The target was inorganic pyrophosphatase: MSLNHVPAGKSLPEDIYVVIEIPANADPIKYEVDKDSGAVFVDRFMSAPMFYPCNYGYVNNTLSLDGDPVDVLVPTPYPLMPGSVIRCRPVGVLKMTDESGEDAKVVAVPHSKISKEYEHIQDVGDIPELLKAQITHFFERYKELESGKWVKVDGWADVEAAKAEILQSYERAQNK

The starting design was a 66-residue minibinder: SPSEEEERREAAELLPQLLEALRRGEIDPRAVRRFLSYVRRGGYRVAILYARYRLFERRRRDDRHQ

This is the structural model for those sequences.
């Protein structure tokens, strides 16, 4: 079933849909969802033996500066199936630079309609410190075994920066 | 990136457009409240982007979405 009609959210920027590609704590397999077929393809096996620290996916109908949809990390009590769509609320963003330029990873929690256990997380300072450290560590290192690839994490930014990233990427997608 | 003063001025210039959209029943009063909340917190960039999002969705007669 095509995912091309999945909207970016119910009400941007605070109420978004995240299409999950990689489950939290899974084997290091880079899954990618094919929007036309809805099939989950294996893009590659990652060189570093590192698990993604959160579910990892994207917001449909957005376009970041790297030409892909906005990337989102979603903490949940259980790993989510690749190809699933979860309603979320953004709470922060990790800014970084890699060999291809600027990049950002939005962190969003399940919307209160899905789970009330995340209502206390409203901004980047509310995200558990160990989780932020794990996310930082993962993105700093996960390409380390690949020649010519590097990541410099620039730092965490607040919920308003995360919302701006979503809105700017949505606007960019509409202008293509 | 533009100075904070430029962003504040741009955000202020968008408010009349939001109020006109509200007058026409094209946006919810909560959208105006959200915009003003961003402005009050000094988040002028997110306020500008939010206003453009609401005005863009209102204005376009674009039936590409289902």
């Amino acid at each position: 079933m095509s995912l091309n009609h999945v909207p970016a959210g119910k009400s941007l920027p605070e109420d978004i849909y995240v299409v999950i590609e990689i489950p939290a704590n899974a084997d290091p397999i880079k899954y990618e969802v094919d929007k036309d077929s809805g099939a989950v393809f294996v893009d590659r096996f990652m060189s570093a033996p590192m698990f993604y620290p959160c579910n990892y996916g994207y917001v449909n109908n957005t376009l970041s500066l790297d030409g892909d949809p906005v990337d989102v990390l979603v903490p949940t009590p259980y790993p989510l199936m690749p190809g699933s769509v979860i309603r979320c609320r953004p709470v922060g963003v990790l800014k970084m630079t890699d060999e291809s330029g600027e990049d950002a990873k939005v962190v969003a929690v399940p919307h209160s309609k899905i789970s009330k256990e995340y209502e206390h997380i409203q901004d980047v300072g509310d995200i558990p410190e160990l989780l932020k450290a794990q996310i930082t560590h993962f993105f700093e290192r996960y390409k380390e075994l690949e020649s010519g690839k590097w990541v410099k994490v620039d730092g965490w930014a607040d919920v308003e920066a995360a919302k701006a990233e979503i809105l700017q990427s949505y606007e960019r997608a509409q202008n293509k | 990136s533009p100075s904070e003063e430029e962003e504040r001025r741009e955000a202020a210039e968008l408010l009349p457009q939001l109020l006109e959209a509200l007058r026409r029943g094209e946006i919810d009063p909560r959208a105006v409240r959200r915009f003003l909340s961003y402005v009050r917190r000094g988040g002028y960039r997110v306020a500008i982007l939010y206003a453009r999002y609401r005005l863009f969705e209102r204005r376009r007669r674009d039936d590409r979405h289902q």

The site combined a target loop, Ser11 to Glu14, with a helical stretch from Glu160 to Gln174. Nonpolar Leu12, Pro13, Ala164 and Leu167 lay among charged and polar neighbors, facing the binder's second and third helices. Every structure and outcome here was computed, and none was measured in an assay. Each variant was compared with the parent sequence, the best design up to that point.

The modeled complex suggested that glutamate in place of Arg30 tightened binding. Neither side chain, on the second helix, made steady contact with the target, so the cause was unclear. Nearby, binder Arg34 traded its packing and salt bridge with target Glu14 for a hydrogen bond to Ser11, while binder Arg41 came close to the similarly charged target Lys163. This variant became the parent sequence.

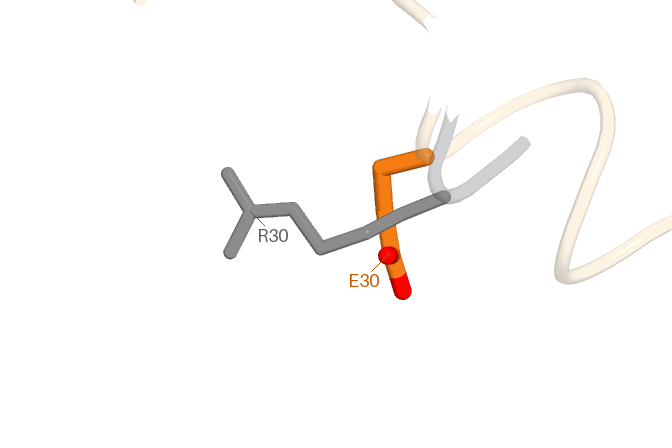
Glutamate (orange) in place of Arg30 (gray), with no target residue, blue in other close-ups, near enough to draw. Each close-up shows one of several predicted models, with close polar atoms joined by dashes; the description keeps to bonds found in a majority of the models.

Proline in place of Glu57 sharply lowered predicted binding. The third-helix glutamate had packed against target Tyr170 and hydrogen-bonded to it. Proline did neither, and binder Val46 and Phe56 lost packing too, perhaps because proline also disrupts helices.

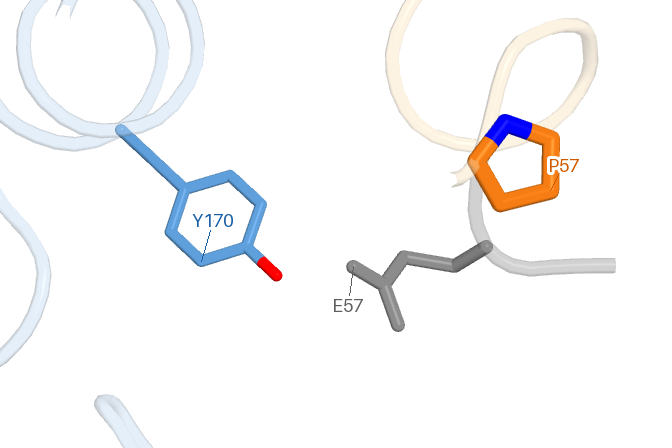
Proline in place of Glu57, beside target Tyr170.

For isoleucine in place of Tyr50, the computed result was a large loss. This third-helix tyrosine had rested on target Pro13, and the variant could not be placed reliably on the target. A shorter, branched side chain may have been a poor substitute for a flat ring against proline.

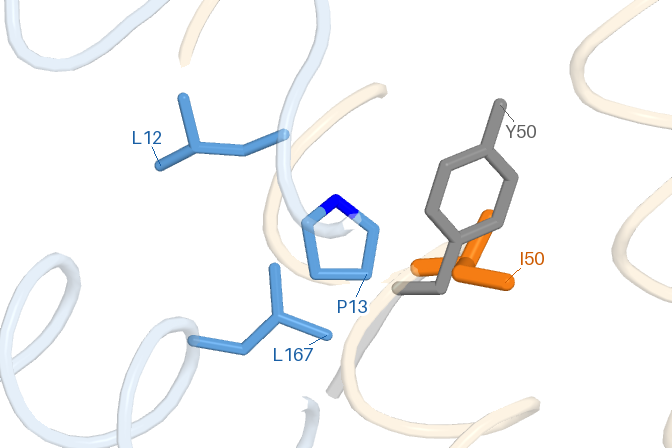
Isoleucine in place of Tyr50, overlaid on the parent's pose near target Leu12, Pro13 and Leu167.

With alanine in place of Leu49, binding was expected to weaken greatly. Leucine had reached from the third helix to target Ala164, Leu167 and Gln168. No dependable binding arrangement emerged with alanine, whose methyl group probably left that patch unfilled.

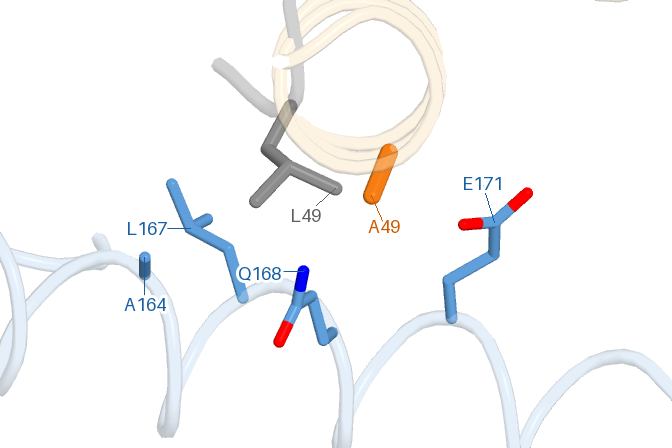
Alanine in place of Leu49, near target Ala164, Leu167 and Gln168.

With phenylalanine in place of both Leu49 and Arg60, modeled binding was far worse. The complex became too uncertain to read. Arg60, in a loop, had only grazed target Gln174, so a ring fitting badly in leucine's space was the likelier cause, though the replacements were not separated.

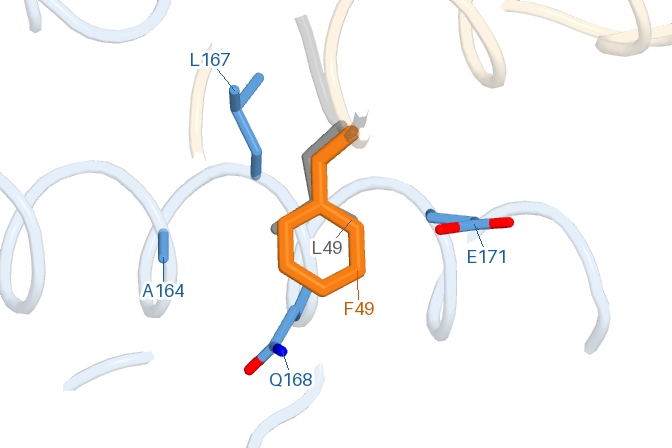
Phenylalanine in place of Leu49, near target Ala164, Leu167 and Gln168.

The predicted effect of glutamate in place of Tyr38 was severely detrimental. From the second helix, tyrosine had hydrogen-bonded to target Glu14. The variant found no convincing position, plausibly because an acid could not donate that bond and would repel its former partner.

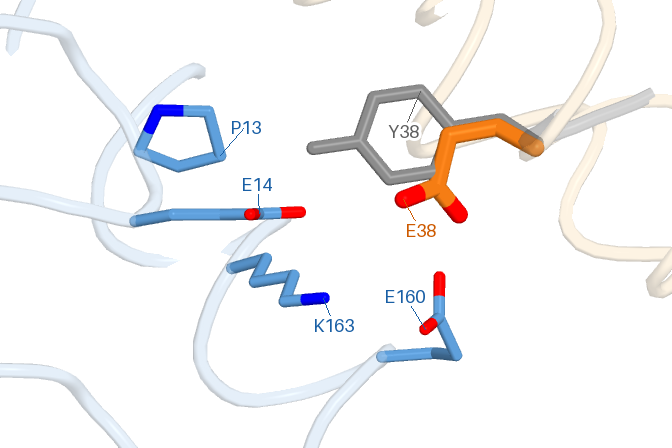
Glutamate in place of Tyr38, overlaid on the parent's pose near target Pro13, Glu14, Glu160 and Lys163.

The model suggested that arginine in place of Tyr53 loosened binding greatly. This third-helix tyrosine had packed against target Leu12, Leu167 and Tyr170 and hydrogen-bonded to the Leu12 backbone. Arginine left the binder's placement uncertain, presumably because those largely nonpolar surroundings disfavored a charge.

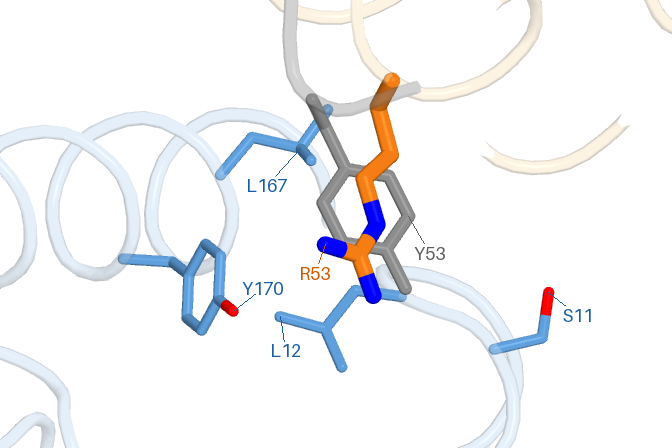
Arginine in place of Tyr53, among target Ser11, Leu12, Leu167 and Tyr170.

Methionine in place of Phe56 raised predicted binding. Phenylalanine, late in the third helix, had packed against target Gln174, whereas methionine also reached Tyr170 and Glu171. Its flexible chain seemed to follow the target helix better than a rigid ring. The replacement joined Glu30 in the parent sequence.

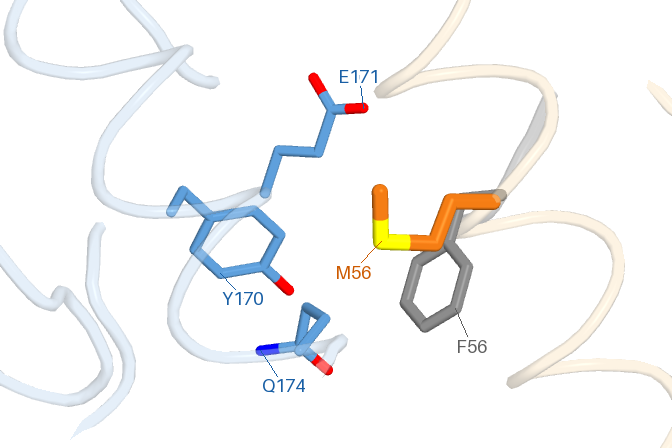
Methionine in place of Phe56, beside target Tyr170, Glu171 and Gln174.

For isoleucine in place of Arg41 together with methionine in place of Leu49, the computed result was a large loss. On the second helix, isoleucine merely packed against target Glu160, where arginine had formed a salt bridge. Methionine kept target Leu167 and Gln168 but missed Ala164, and binder Tyr53 lost its backbone hydrogen bond. Neither replacement could be blamed alone, although leucine's branched shape again appeared hard to replace.

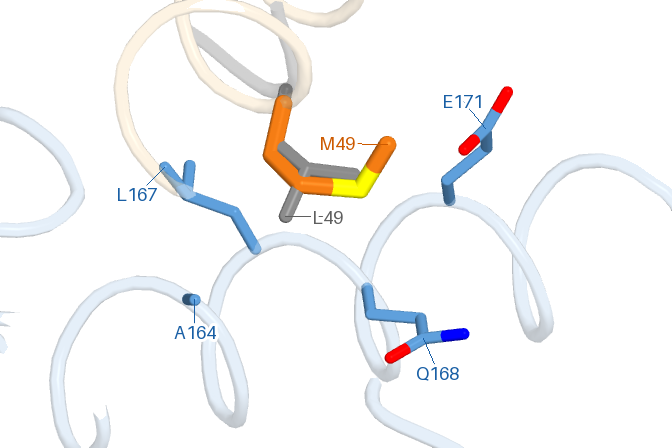
Methionine in place of Leu49, near target Ala164, Leu167 and Gln168.

With lysine in place of Arg45, binding was expected to stay about the same. Arginine, early in the third helix, had hydrogen-bonded to target Gln168, which lysine only brushed. That bond apparently mattered little, and the parent sequence stood.

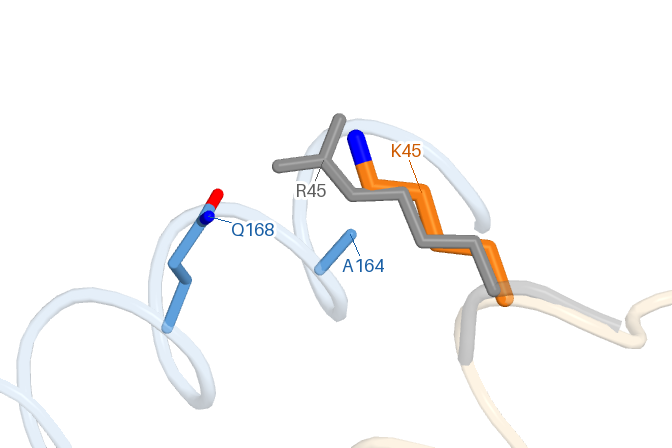
Lysine in place of Arg45, near target Ala164 and Gln168.

With lysine in place of Arg41, modeled binding was essentially unaffected. The salt bridge to target Glu160 disappeared, the positive charge stayed near Lys163, and binder Met56 slipped off target Glu171. The bridge thus looked dispensable, pointing suspicion for the earlier paired loss toward Met49. Arginine was retained.

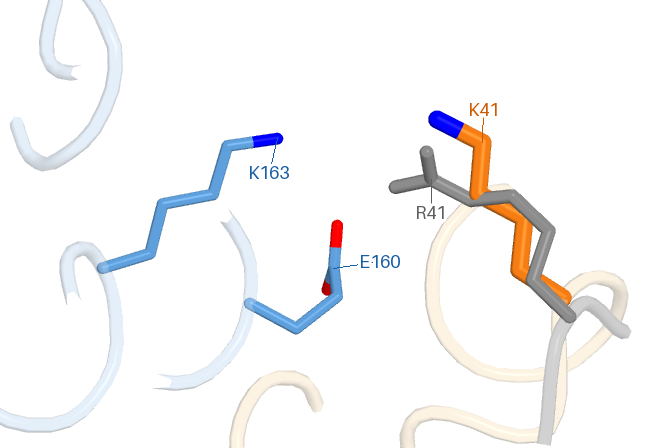
Lysine in place of Arg41, near target Glu160 and Lys163.

The predicted effect of methionine in place of Tyr53, together with alanine in place of Arg61, was beneficial. Methionine gave up the backbone hydrogen bond but still packed against target Leu12, Leu167 and Tyr170, suggesting that nonpolar filling was what this spot needed. Binder Arg34 now bonded to the Leu12 backbone, while binder Tyr50 and Met56 lost packing on Pro13 and Glu171, respectively. Loop position 61 had no steady contact either way. The credit could not be divided, and both replacements entered the parent sequence.

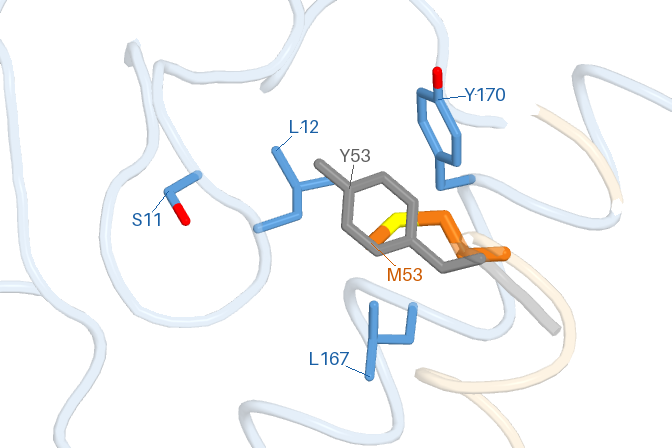
Methionine in place of Tyr53, among target Ser11, Leu12, Leu167 and Tyr170.

The model suggested that alanine in place of Ile48 left binding about level. Neither residue at this third-helix position engaged the target steadily. Binder Arg60 gained packing and a backbone hydrogen bond with target Gln174, to no evident benefit, and isoleucine stayed.

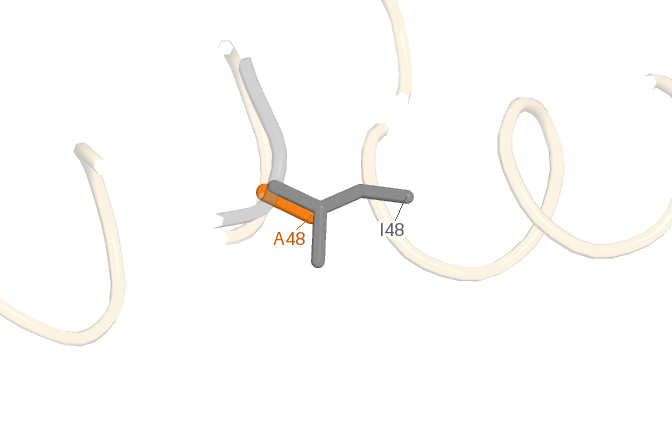
Alanine in place of Ile48, with no target residue near enough to draw.

Lysine in place of Tyr50 lowered predicted binding steeply. By now tyrosine only skimmed target Leu12, Pro13 and Leu167, yet the variant had no trustworthy placement. Such light contacts did not explain the loss. Taken with isoleucine, it hinted that the ring helped shape the binding face.

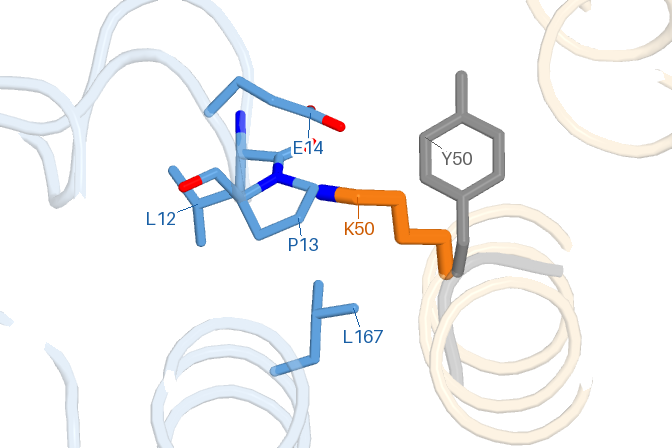
Lysine in place of Tyr50, overlaid on the parent's pose near target Leu12, Pro13, Glu14 and Leu167.

For histidine in place of Tyr38, the computed result was a large loss. Tyrosine had packed against and hydrogen-bonded to target Glu14, while histidine scarcely reached Glu14 or Pro13. As with glutamate, the position seemed to miss tyrosine's long reach and hydroxyl donor.

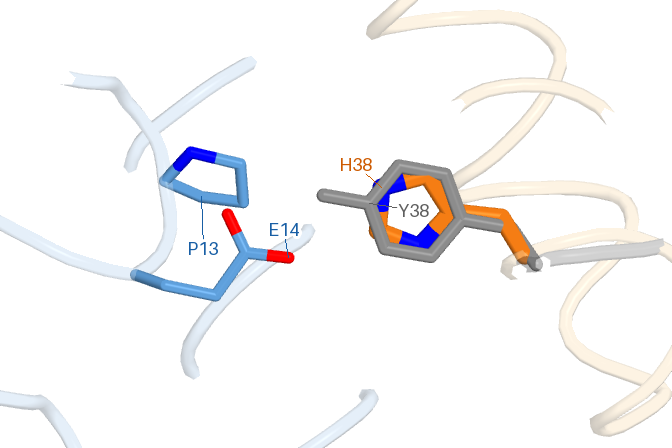
Histidine in place of Tyr38, beside target Pro13 and Glu14.

With tyrosine in place of Arg45, binding was expected to weaken greatly. Arginine by then made only glancing contact with target Ala164 and Gln168, whereas tyrosine packed on the former and hydrogen-bonded to the latter. These added contacts could not account for the result. Since lysine had been tolerated, positive charge or flexibility may have mattered.

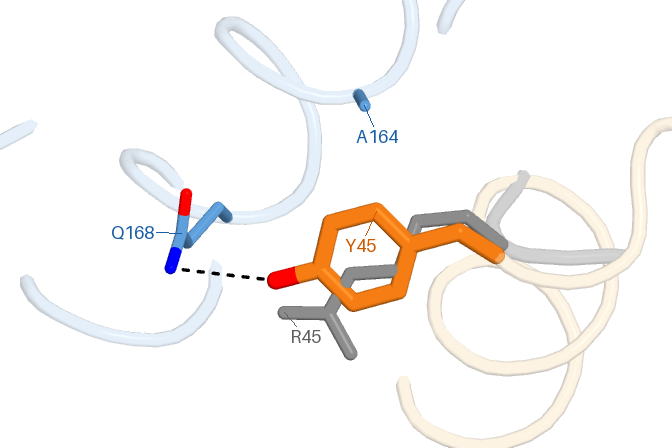
Tyrosine in place of Arg45, near target Ala164 and Gln168.

The best design carried Glu30, Met53, Met56 and Ala61. It had a confidently modeled interface and was predicted to bind far better than the starting design.

Its sequence was: SPSEEEERREAAELLPQLLEALRRGEIDPEAVRRFLSYVRRGGYRVAILYARMRLMERRRADDRHQ

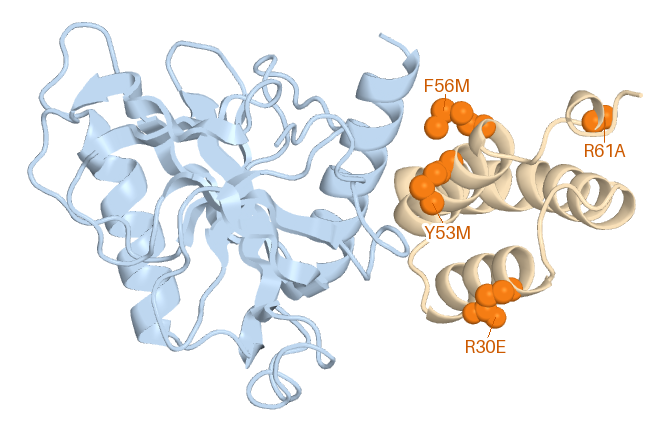
The final complex, with the target pale blue, the binder pale orange and side chains differing from the start as orange spheres.

The predictions favored a nonpolar center on the binder's third helix: leucine at 49 against target Ala164, Leu167 and Gln168, an uncharged packing residue such as methionine at 53 against Leu12, Leu167 and Tyr170, and methionine at 56 against Tyr170 and Gln174. Tyrosine was preferred at 50 despite its light contact. Around that center, they favored tyrosine at 38 for target Glu14, glutamate at 57 for Tyr170, and arginine or lysine at 41 and 45. Binder Arg34 held the target loop, Val46 packed on Glu160, Lys163 and Ala164, and Arg52 paired with Glu171, though none was varied. The predictions argued against resizing or reshaping Leu49, positive charge at 50 or 53, shorter side chains at 38, tyrosine at 45 and proline at 57.